Engineer: The target is bacterial excinuclease ABC subunit C, or possibly one domain of it: MFIVYILFSETIDMYYVGHTANIKDRLVRHNQGRSKSTKRGIPWRLMYSESFKTKPEAYQREMQIKKKKSRKYIENLINSSE

The starting binder is a nanobody: QVQLQESGGGLVQAGGSLRLSCAASGNTRVLNNMGWYRQAPGKEREFVAAIVPLGITDYADSVKGRFTISRDNAKNTVYLQMNSLKPEDTAVYYCASGLRTYWGQGTQVTVSS

Predicted complex (target, then binder):
């Protein structure tokens, strides 16, 4: 199982989108500063998750979300819970 | 719209436990993405716990291992089980939707030493 997730940082008022096979480990790594792209926004809070059977499916969904380049689109995902 | 109502707060001795409830009415799909926040007097509101789709949970470091967020979809309710309470956990506790668009009115938790 692979998870597409969205994090939010109150520190920099930004969202981060990624995918992982282990969401608990990944969230810890983001908040320990082990990821350059999210380091300046610590602490990050988990706001959204969506599961997929395969990594290619999760990757495609992550890219689909990122390609929207839309904070409102991300916020709609989080609010609709679907 | 969505209405959120917290309950279960009160006065408790250090080391004790409380269970907070957040009952949702209206569009209950909001229960898939809910969080608990708290605000002590003179301090900024801070994140406590969240539960997101798939039932995945996230906690502030200060409460990890002591607090547990859970969800009962049949009752349209999200819970915060608070164990091993400390005086520094004293605050008004709020539940909120994922983007914090909808907030409850808050419930007071007071932990005496």
């Amino acid at each position: 199982m692979f998870i597409v997730y969205i994090l939010f940082s109150e520190t920099i008022d930004m969202y981060y989108v990624g995918h992982t096979a282990n969401i608990k480990d990944r969230l810890v790594r983001h908040n320990q500063g082990r990821s350059k792209s999210t380091k300046r926004g610590i602490p990050w809070r988990l706001m959204y998750s969506e599961s997929f059977k395969t990594k290619p499916e999760a990757y495609q969904r992550e890219m689909q979300i990122k390609k929207k380049k839309s904070r409102k689109y991300i916020e709609n995902l989080i609010n609709s819970s679907e | 719209q969505v209405q959120l109502q917290e309950s279960g707060g009160g006065l408790v001795q250090a080391g004790g436990s409380l269970r907070l409830s957040c009952a949702a009415s209206g569009n209950t799909r909001v229960l898939n993405n809910m969080g608990w926040y708290r605000q002590a007097p003179g301090k900024e509101r801070e994140f406590v716990a969240a539960i997101v789709p798939l039932g995945i949970t996230d906690y502030a470091d200060s409460v990890k291992g002591r607090f547990t967020i859970s969800r009962d979809n049949a009752k349209n309710t999200v819970y915060l089980q608070m164990n091993s309470l400390k005086p520094e956990d004293t605050a008004v506790y709020y539940c909120a939707s994922g983007l914090r668009t909808y907030w409850g009115q808050g419930t007071q938790v007071t932990v005496s030493s």

How does it sit?

Analyst: All structures and outcomes here are model predictions, with no experiment behind them. Numbering is sequential along each chain, not by an antibody scheme.

The nanobody's CDR2 lies along the target strand from Arg45 to Ser51, with Val52, Pro53, Leu54, Ile56 and Asp58 making contact. Its framework residue Phe47 rests on target Arg45. In CDR1, Asn33 hydrogen-bonds to the target backbone at Met47 and Ile78. In CDR3, Leu99 meets the target helix carrying Glu75, Ile78 and Asn79, and Arg100 forms a salt bridge with target Glu10.

Engineer: What does N33G/T57N do? Binder Asn33 makes those backbone bonds, while Thr57 has no steady contact.

Analyst: Predicted binding is greatly reduced, and no reliable pose emerges. Glycine has no side chain to replace the amide's hydrogen bonds, a plausible cause, though T57N may contribute.

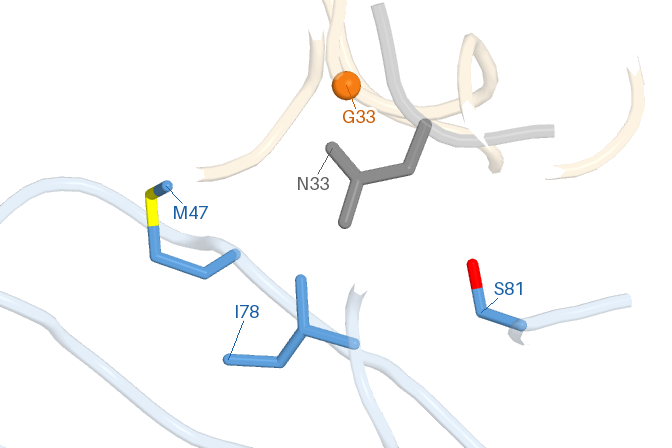
N33G near target Met47, Ile78 and Ser81, with the old side chain gray, the new one orange and target residues blue. Here and below, any dashes link polar atoms that lie close in one sampled model; the text counts only contacts that most of the models share.

Engineer: Returning to the start, what about N33M/V52Y? Besides Asn33, it replaces Val52, which lies against target Leu46 and Met47.

Analyst: It is a much poorer predicted binder, with no dependable placement. Methionine cannot donate the amide's bonds, and tyrosine may be too large against the strand. Either could be responsible.

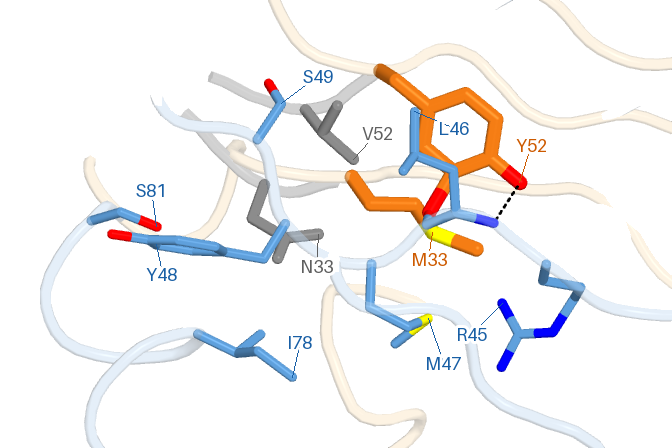
V52Y and N33M beside target Arg45 through Ser49, Ile78 and Ser81.

Engineer: And L54A/L99V? Leu54 covers target Ile3 and Ser49 through Ser51, and Leu99 contacts Glu75, Ile78 and Asn79.

Analyst: Predicted binding is essentially unchanged, so the start remains the current lead. Ala54 only grazes Ser49, and the contacts from binder Val52 to Met47 and Pro53 to Ser49 disappear. Val99 keeps Glu75 and Ile78, and its backbone bonds to Asn79. Either neither leucine is essential, or gains offset losses.

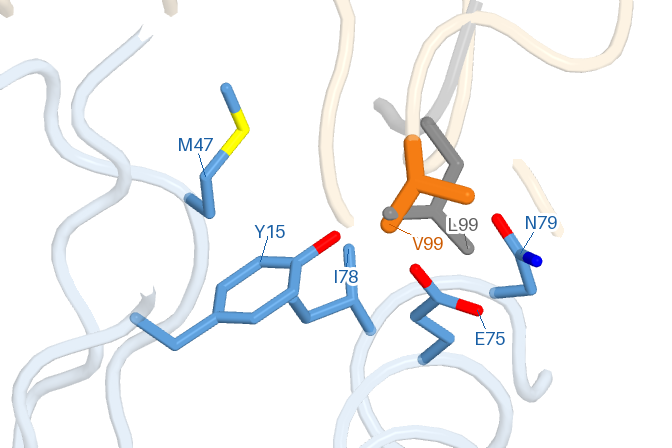
L99V among target Tyr15, Met47, Glu75, Ile78 and Asn79.

Engineer: In P53R/T57S, the proline being replaced rests on target Tyr48 and bonds through its backbone to Ser49. Thr57 has no steady partner.

Analyst: This mutant comes out about level and is not kept. Arg53 forms a salt bridge with target Glu82, Ser57 brushes Leu27, and binder Asn32 and Asn33 gain bonds to the target backbone. The proline's contacts are gone, so it looks like an even trade.

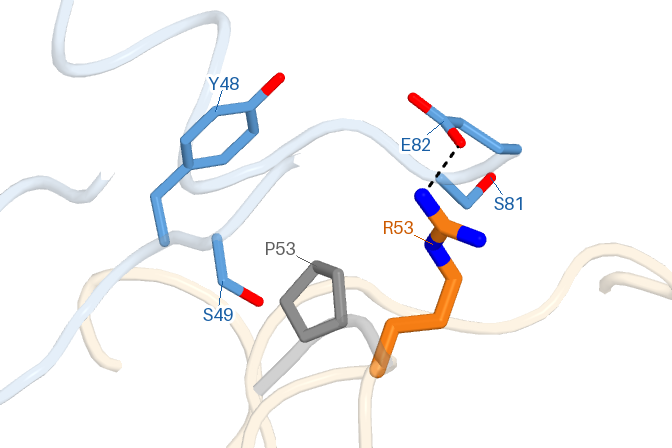
P53R with target Tyr48, Ser49, Ser81 and Glu82.

Engineer: How about R29Y/T57Y? Arg29 only skims target Ser80 and Ser81, and Thr57 again has no steady contact.

Analyst: It falls far behind in the prediction and has no trustworthy pose. The old contacts are too slight to explain that, though two new rings might crowd the interface or disturb the loops.

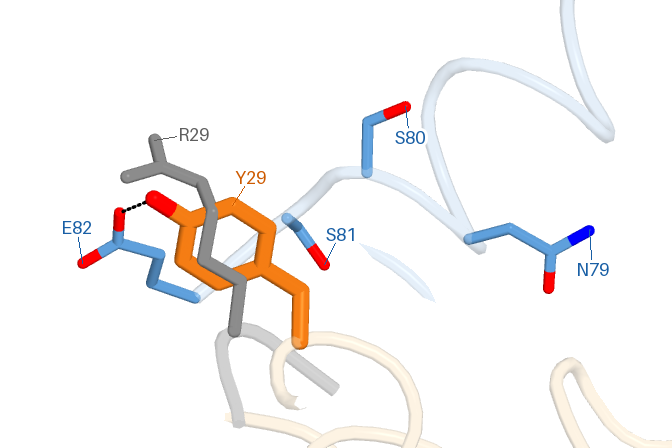
R29Y near target Asn79, Ser80, Ser81 and Glu82.

Engineer: R29E/D58H changes that same arginine along with Asp58, which sits against target Leu27 and Leu46 and bonds to the Leu46 backbone.

Analyst: Predicted binding stays about the same, so the lead stands, although the pose shifts. Glu29 brushes Ser80. His58 contacts Leu27 and Arg45 and preserves the Leu46 bond. Binder Tyr37 gains a bond to target Glu10, while CDR2 exchanges several contacts. A negative charge at 58 appears dispensable here.

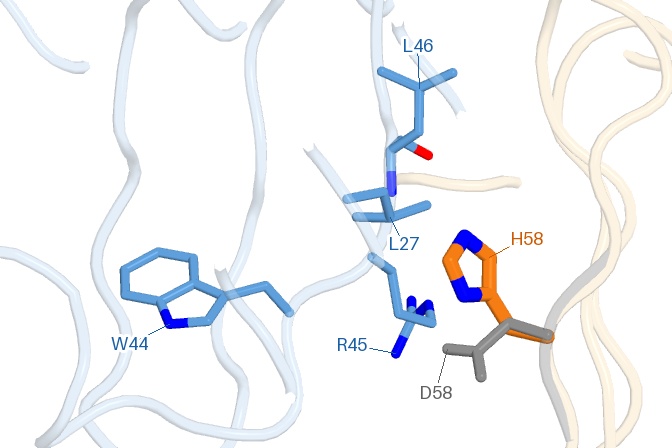
D58H with target Leu27, Trp44, Arg45 and Leu46, the old binder overlaid on the new pose.

Engineer: What happens with V52F/G98W? Val52 contacts target Leu46 and Met47, and Gly98 lightly touches Met47 and Ile78.

Analyst: The mutant is a poorer predicted binder whose placement is uncertain. Both substitutions put large rings next to Met47, where there may be too little room.

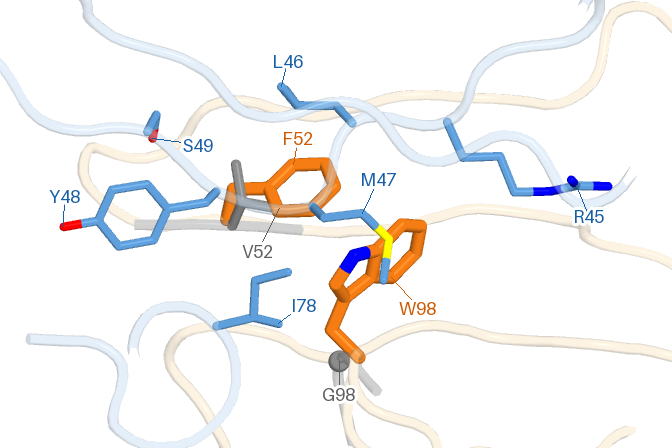
V52F and G98W on the earlier design's pose, near target Arg45 through Ser49 and Ile78.

Engineer: And Y59L alone? Binder Tyr59 has no steady contact with the target.

Analyst: Predicted binding is improved, and this becomes the current lead. Leu59 has no steady contact either, so the interface offers no explanation. An indirect effect on the shape of CDR2 is one possibility.

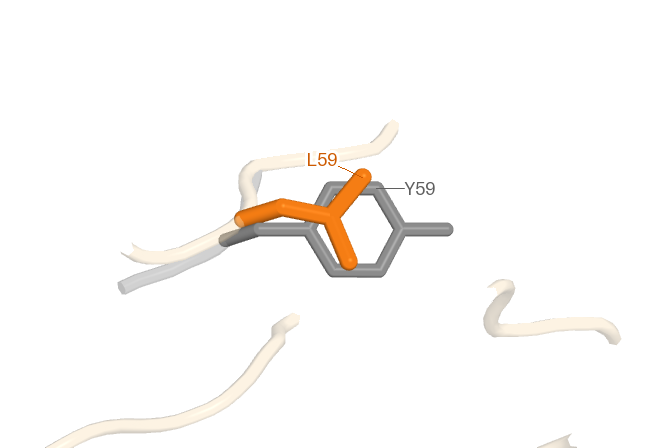
Y59L, with no target residue close enough to be drawn.

Engineer: On that lead, consider D58N/G98T. Asp58 holds target Leu27 and Leu46, and Gly98 grazes Met47.

Analyst: Predicted binding is sharply reduced, with no convincing pose. Since histidine is tolerated at 58 in another pairing, lost charge alone is an unconvincing reason. Threonine's branch next to the backbone may fit badly at 98, but neither substitution is isolated.

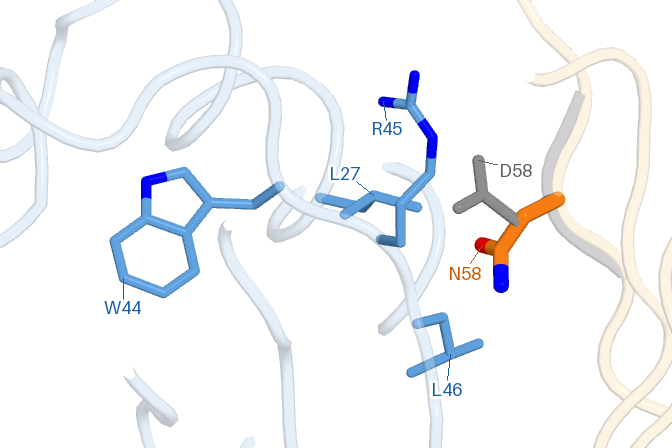
D58N on the earlier design's pose, beside target Leu27, Trp44, Arg45 and Leu46.

Engineer: D58G/L99M replaces the same aspartate, plus the leucine lying on target Glu75, Ile78 and Asn79. How does it fare?

Analyst: It comes out far behind in the prediction and cannot be placed with confidence. Glycine removes the side chain that meets Leu27 and Leu46 and may loosen CDR2. Methionine's share is unknown.

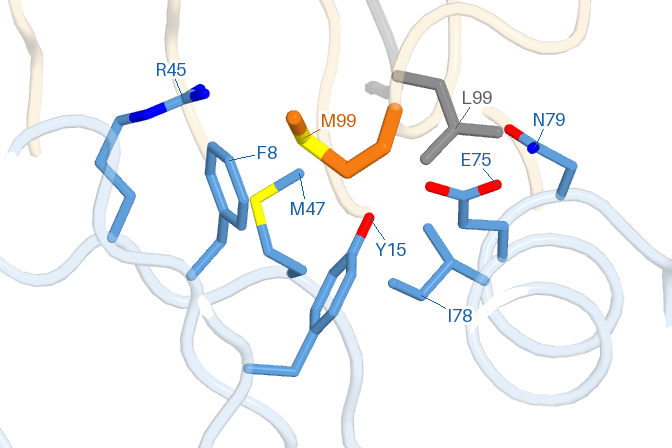
L99M near target Phe8, Tyr15, Met47, Glu75, Ile78 and Asn79.

Engineer: What about P53T/R100K? In the current lead, Pro53 bonds through its backbone to target Ser49, and Arg100 contacts Glu10 and pairs with its charge.

Analyst: This is a better predicted binder, and both substitutions carry forward. Thr53 makes hydrogen bonds to both the backbone and side chain of Ser49, while Lys100 retains the salt bridge. Unlike proline, threonine offers a backbone NH and a hydroxyl, which probably suit this strand, though lysine may also help.

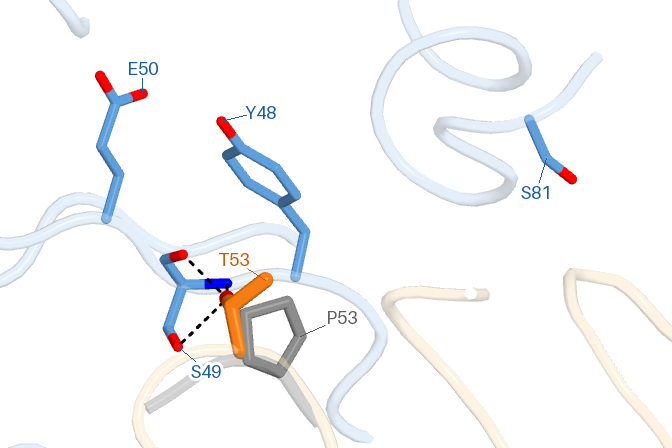
P53T beside target Tyr48, Ser49, Glu50 and Ser81.

Engineer: Now L31T/L99N. Leu31 has no steady contact, and Leu99 rests against target Glu75 and Ile78.

Analyst: The pair comes out ahead in the prediction and becomes the current lead. Thr31 bonds through its backbone to target Ser81. Asn99 meets Phe8 and Met47 and hydrogen-bonds to Tyr15. Binder Asn32, Asn33 and Thr101 gain bonds to target Leu77, Leu46 and Asn79, respectively. This wider polar network may explain the gain, which belongs to the pair.

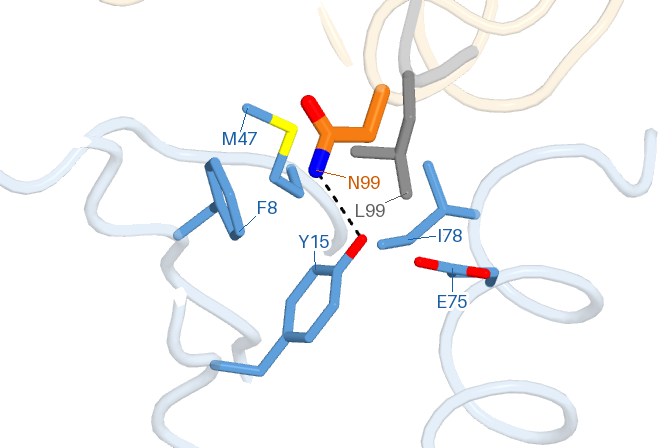
L99N among target Phe8, Tyr15, Met47, Glu75 and Ile78.

Engineer: What does T31A/N33D do? Thr31 has that Ser81 bond, while Asn33 contacts target Met47 and bonds to the backbone of Leu46 and Met47.

Analyst: Predicted binding is greatly reduced. Ala31 merely brushes Ile78, Asn79 and Ser81. Asp33 still touches Met47 but loses both hydrogen bonds, and binder Asn32, Leu54 and Thr57 lose contacts too. The missing amide donor is a suspect, although two things change at once.

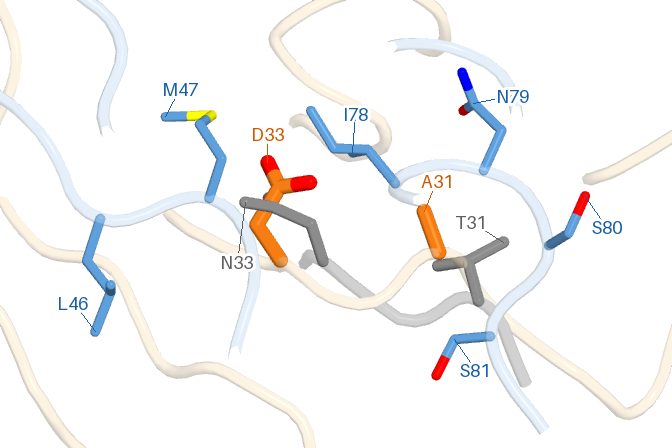
N33D and T31A near target Leu46, Met47 and Ile78 through Ser81.

Engineer: And V52Y/N99I? Val52 sits on target Leu46 and Met47, and Asn99 touches Phe8 and Met47 and bonds to Tyr15.

Analyst: It is a far poorer predicted binder, lacking a reliable pose. Isoleucine cannot make the Tyr15 bond, but leucine and valine are accommodated at 99 in earlier designs. That makes the ring at 52 the likelier problem, without proving it.

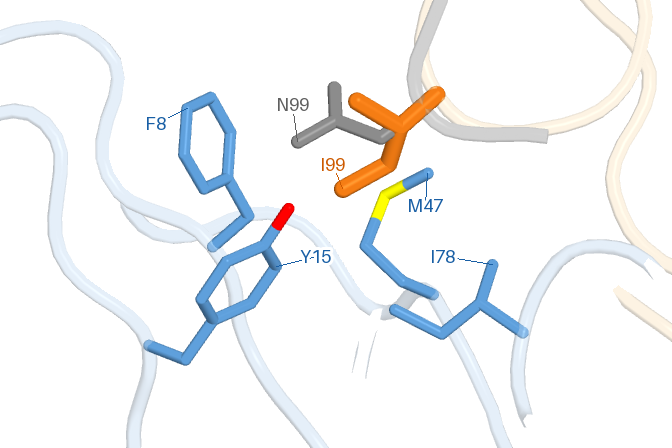
N99I with target Phe8, Tyr15, Met47 and Ile78.

Engineer: What about N33D by itself, replacing the amide that bonds to target Leu46 and Met47?

Analyst: It lands far behind in the prediction, so this substitution suffices for a large loss. Asp33 keeps its Met47 contact but neither bond. Binder Asn32 and Thr57 lose their bonds to target Leu77 and Lys24, and Asp58 stops packing against Leu46. Aspartate has nearly asparagine's shape, but it cannot donate to backbone carbonyls and its charge may repel them. A need for a donor would also fit the glycine and methionine mutants.

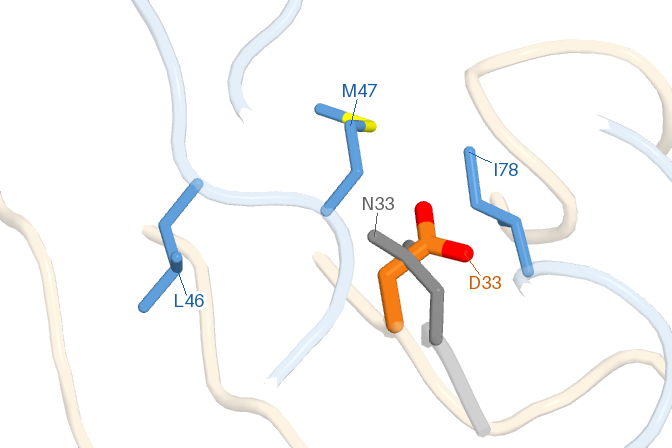
N33D next to target Leu46, Met47 and Ile78.

Engineer: In G98L/N99G, the glycine being replaced skims target Ile78 and Asn79, and the asparagine contacts Phe8, Tyr15 and Met47. What is predicted?

Analyst: Predicted binding is improved, making this the current lead. Leu98 settles against Met47, and both the Gly99 backbone and binder Ser97 bond to Asn79. Binder Asn33 trades its Leu46 and Met47 bonds for one to the Ile78 backbone and now touches Tyr48, while Asn32 loses its Leu77 bond. Glycine may give CDR3 the freedom to seat leucine on the hydrophobic methionine, so the two could depend on each other.

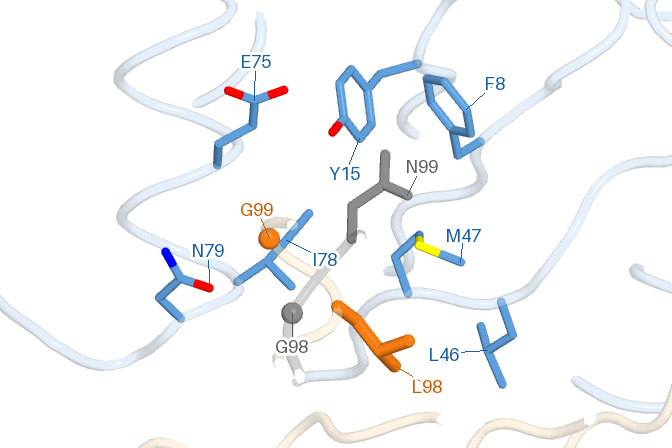
N99G and G98L with target Phe8, Tyr15, Leu46, Met47, Glu75, Ile78 and Asn79.

Engineer: How does T53E/L98I compare? Thr53 hydrogen-bonds to target Ser49, and Leu98 lies on Met47.

Analyst: It is a much poorer predicted binder, with no settled pose. Glutamate removes the hydroxyl and brings negative charge near target Glu50 and Glu82, while isoleucine moves the branch closer to the backbone. Either might spoil the fit.

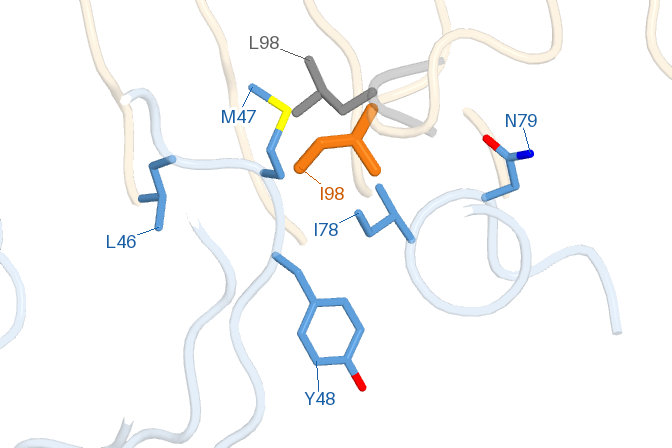
L98I on the earlier design's pose, near target Leu46, Met47, Tyr48, Ile78 and Asn79.

Engineer: And V52F/L98I? Val52 now spans target Leu46, Met47 and Tyr48, and Leu98 shares Met47 with it.

Analyst: Predicted binding drops steeply, and the placement is unreliable. Every mutant with a ring at 52 falls behind, which suggests limited space. Isoleucine at 98 is also suspect, but neither substitution appears alone.

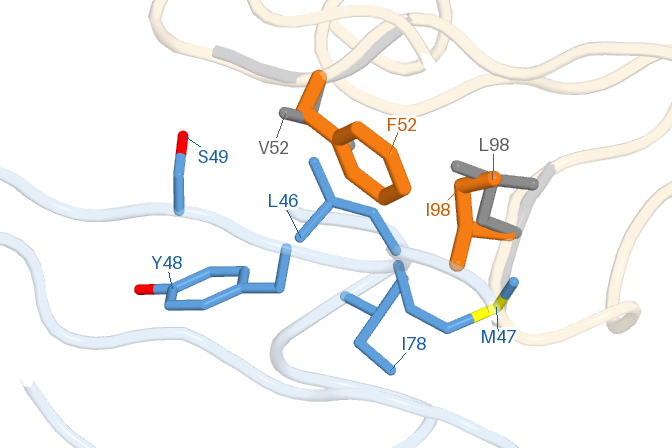
V52F and L98I on the earlier design's pose, beside target Leu46 through Ser49 and Ile78.

Engineer: What about D58A/L98Q? Asp58 contacts target Leu27 and Leu46, bonds to the Leu46 backbone and now forms a salt bridge with Arg45. Leu98 covers Met47.

Analyst: This mutant comes out far behind in the prediction, without a credible pose. Alanine cannot supply aspartate's polar interactions, and glutamine puts a polar group against methionine. Both are plausible causes.

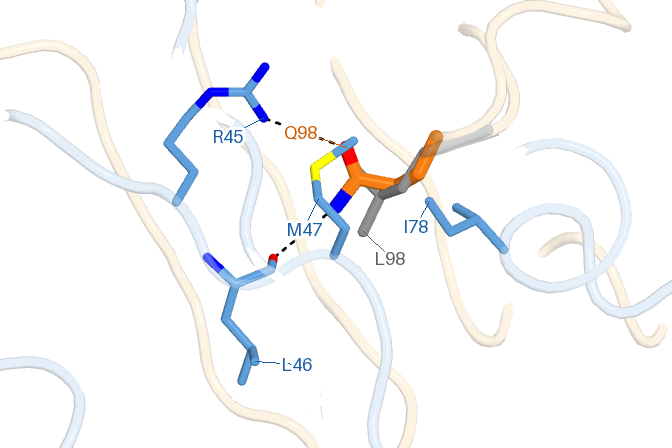
L98Q near target Arg45, Leu46, Met47 and Ile78.

Engineer: Which design is best overall?

Analyst: The one carrying L31T/P53T/Y59L/G98L/L99G/R100K. It is a far better predicted binder than the start, with a confidently modelled interface.

Its sequence is: QVQLQESGGGLVQAGGSLRLSCAASGNTRVTNNMGWYRQAPGKEREFVAAIVTLGITDLADSVKGRFTISRDNAKNTVYLQMNSLKPEDTAVYYCASLGKTYWGQGTQVTVSS

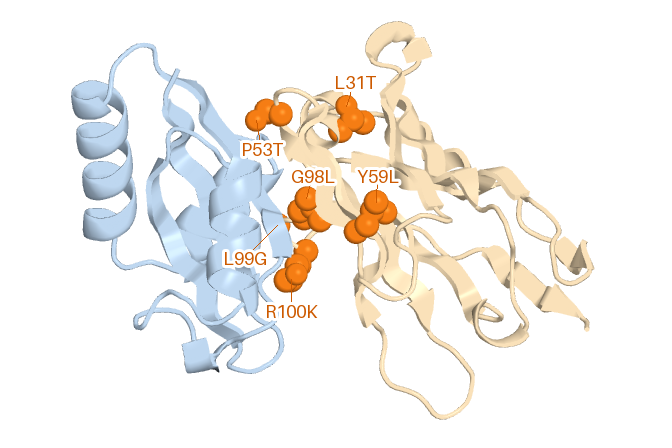
The whole final complex, with the target pale blue, the binder pale orange and side chains that differ from the start as orange spheres.

Engineer: So what does this target want from a binder?

Analyst: The predictions favor a binder that follows the target strand from Arg45 to Ser49 and also reaches Ile78 and Asn79, combining hydrogen bonds with modest hydrophobic side chains.

The clearest preference is asparagine at binder position 33, where a neutral donor can reach the target backbone. Along CDR2, the predictions favor compact Val52 against Leu46 through Tyr48, Thr53 bonding to Ser49, and Ile56 against Ile23 and Leu46. Position 58 suits a polar residue that keeps the Leu46 bond, with aspartate also pairing with Arg45.

In CDR3, they favor Leu98 on target Met47 together with a flexible Gly99, while binder Ser97, Gly99 and Thr101 bond to Asn79. Lys100 ends up against target Phe8. Leu59 helps for reasons the contacts leave open, and Thr31 is supported only as part of a pair.

Aspartate at 33 is the firmest thing to avoid. The predictions also disfavor rings at 52, glycine, alanine or asparagine at 58, glutamate at 53, and isoleucine, threonine, glutamine or tryptophan at 98, though those warnings all rest on paired substitutions.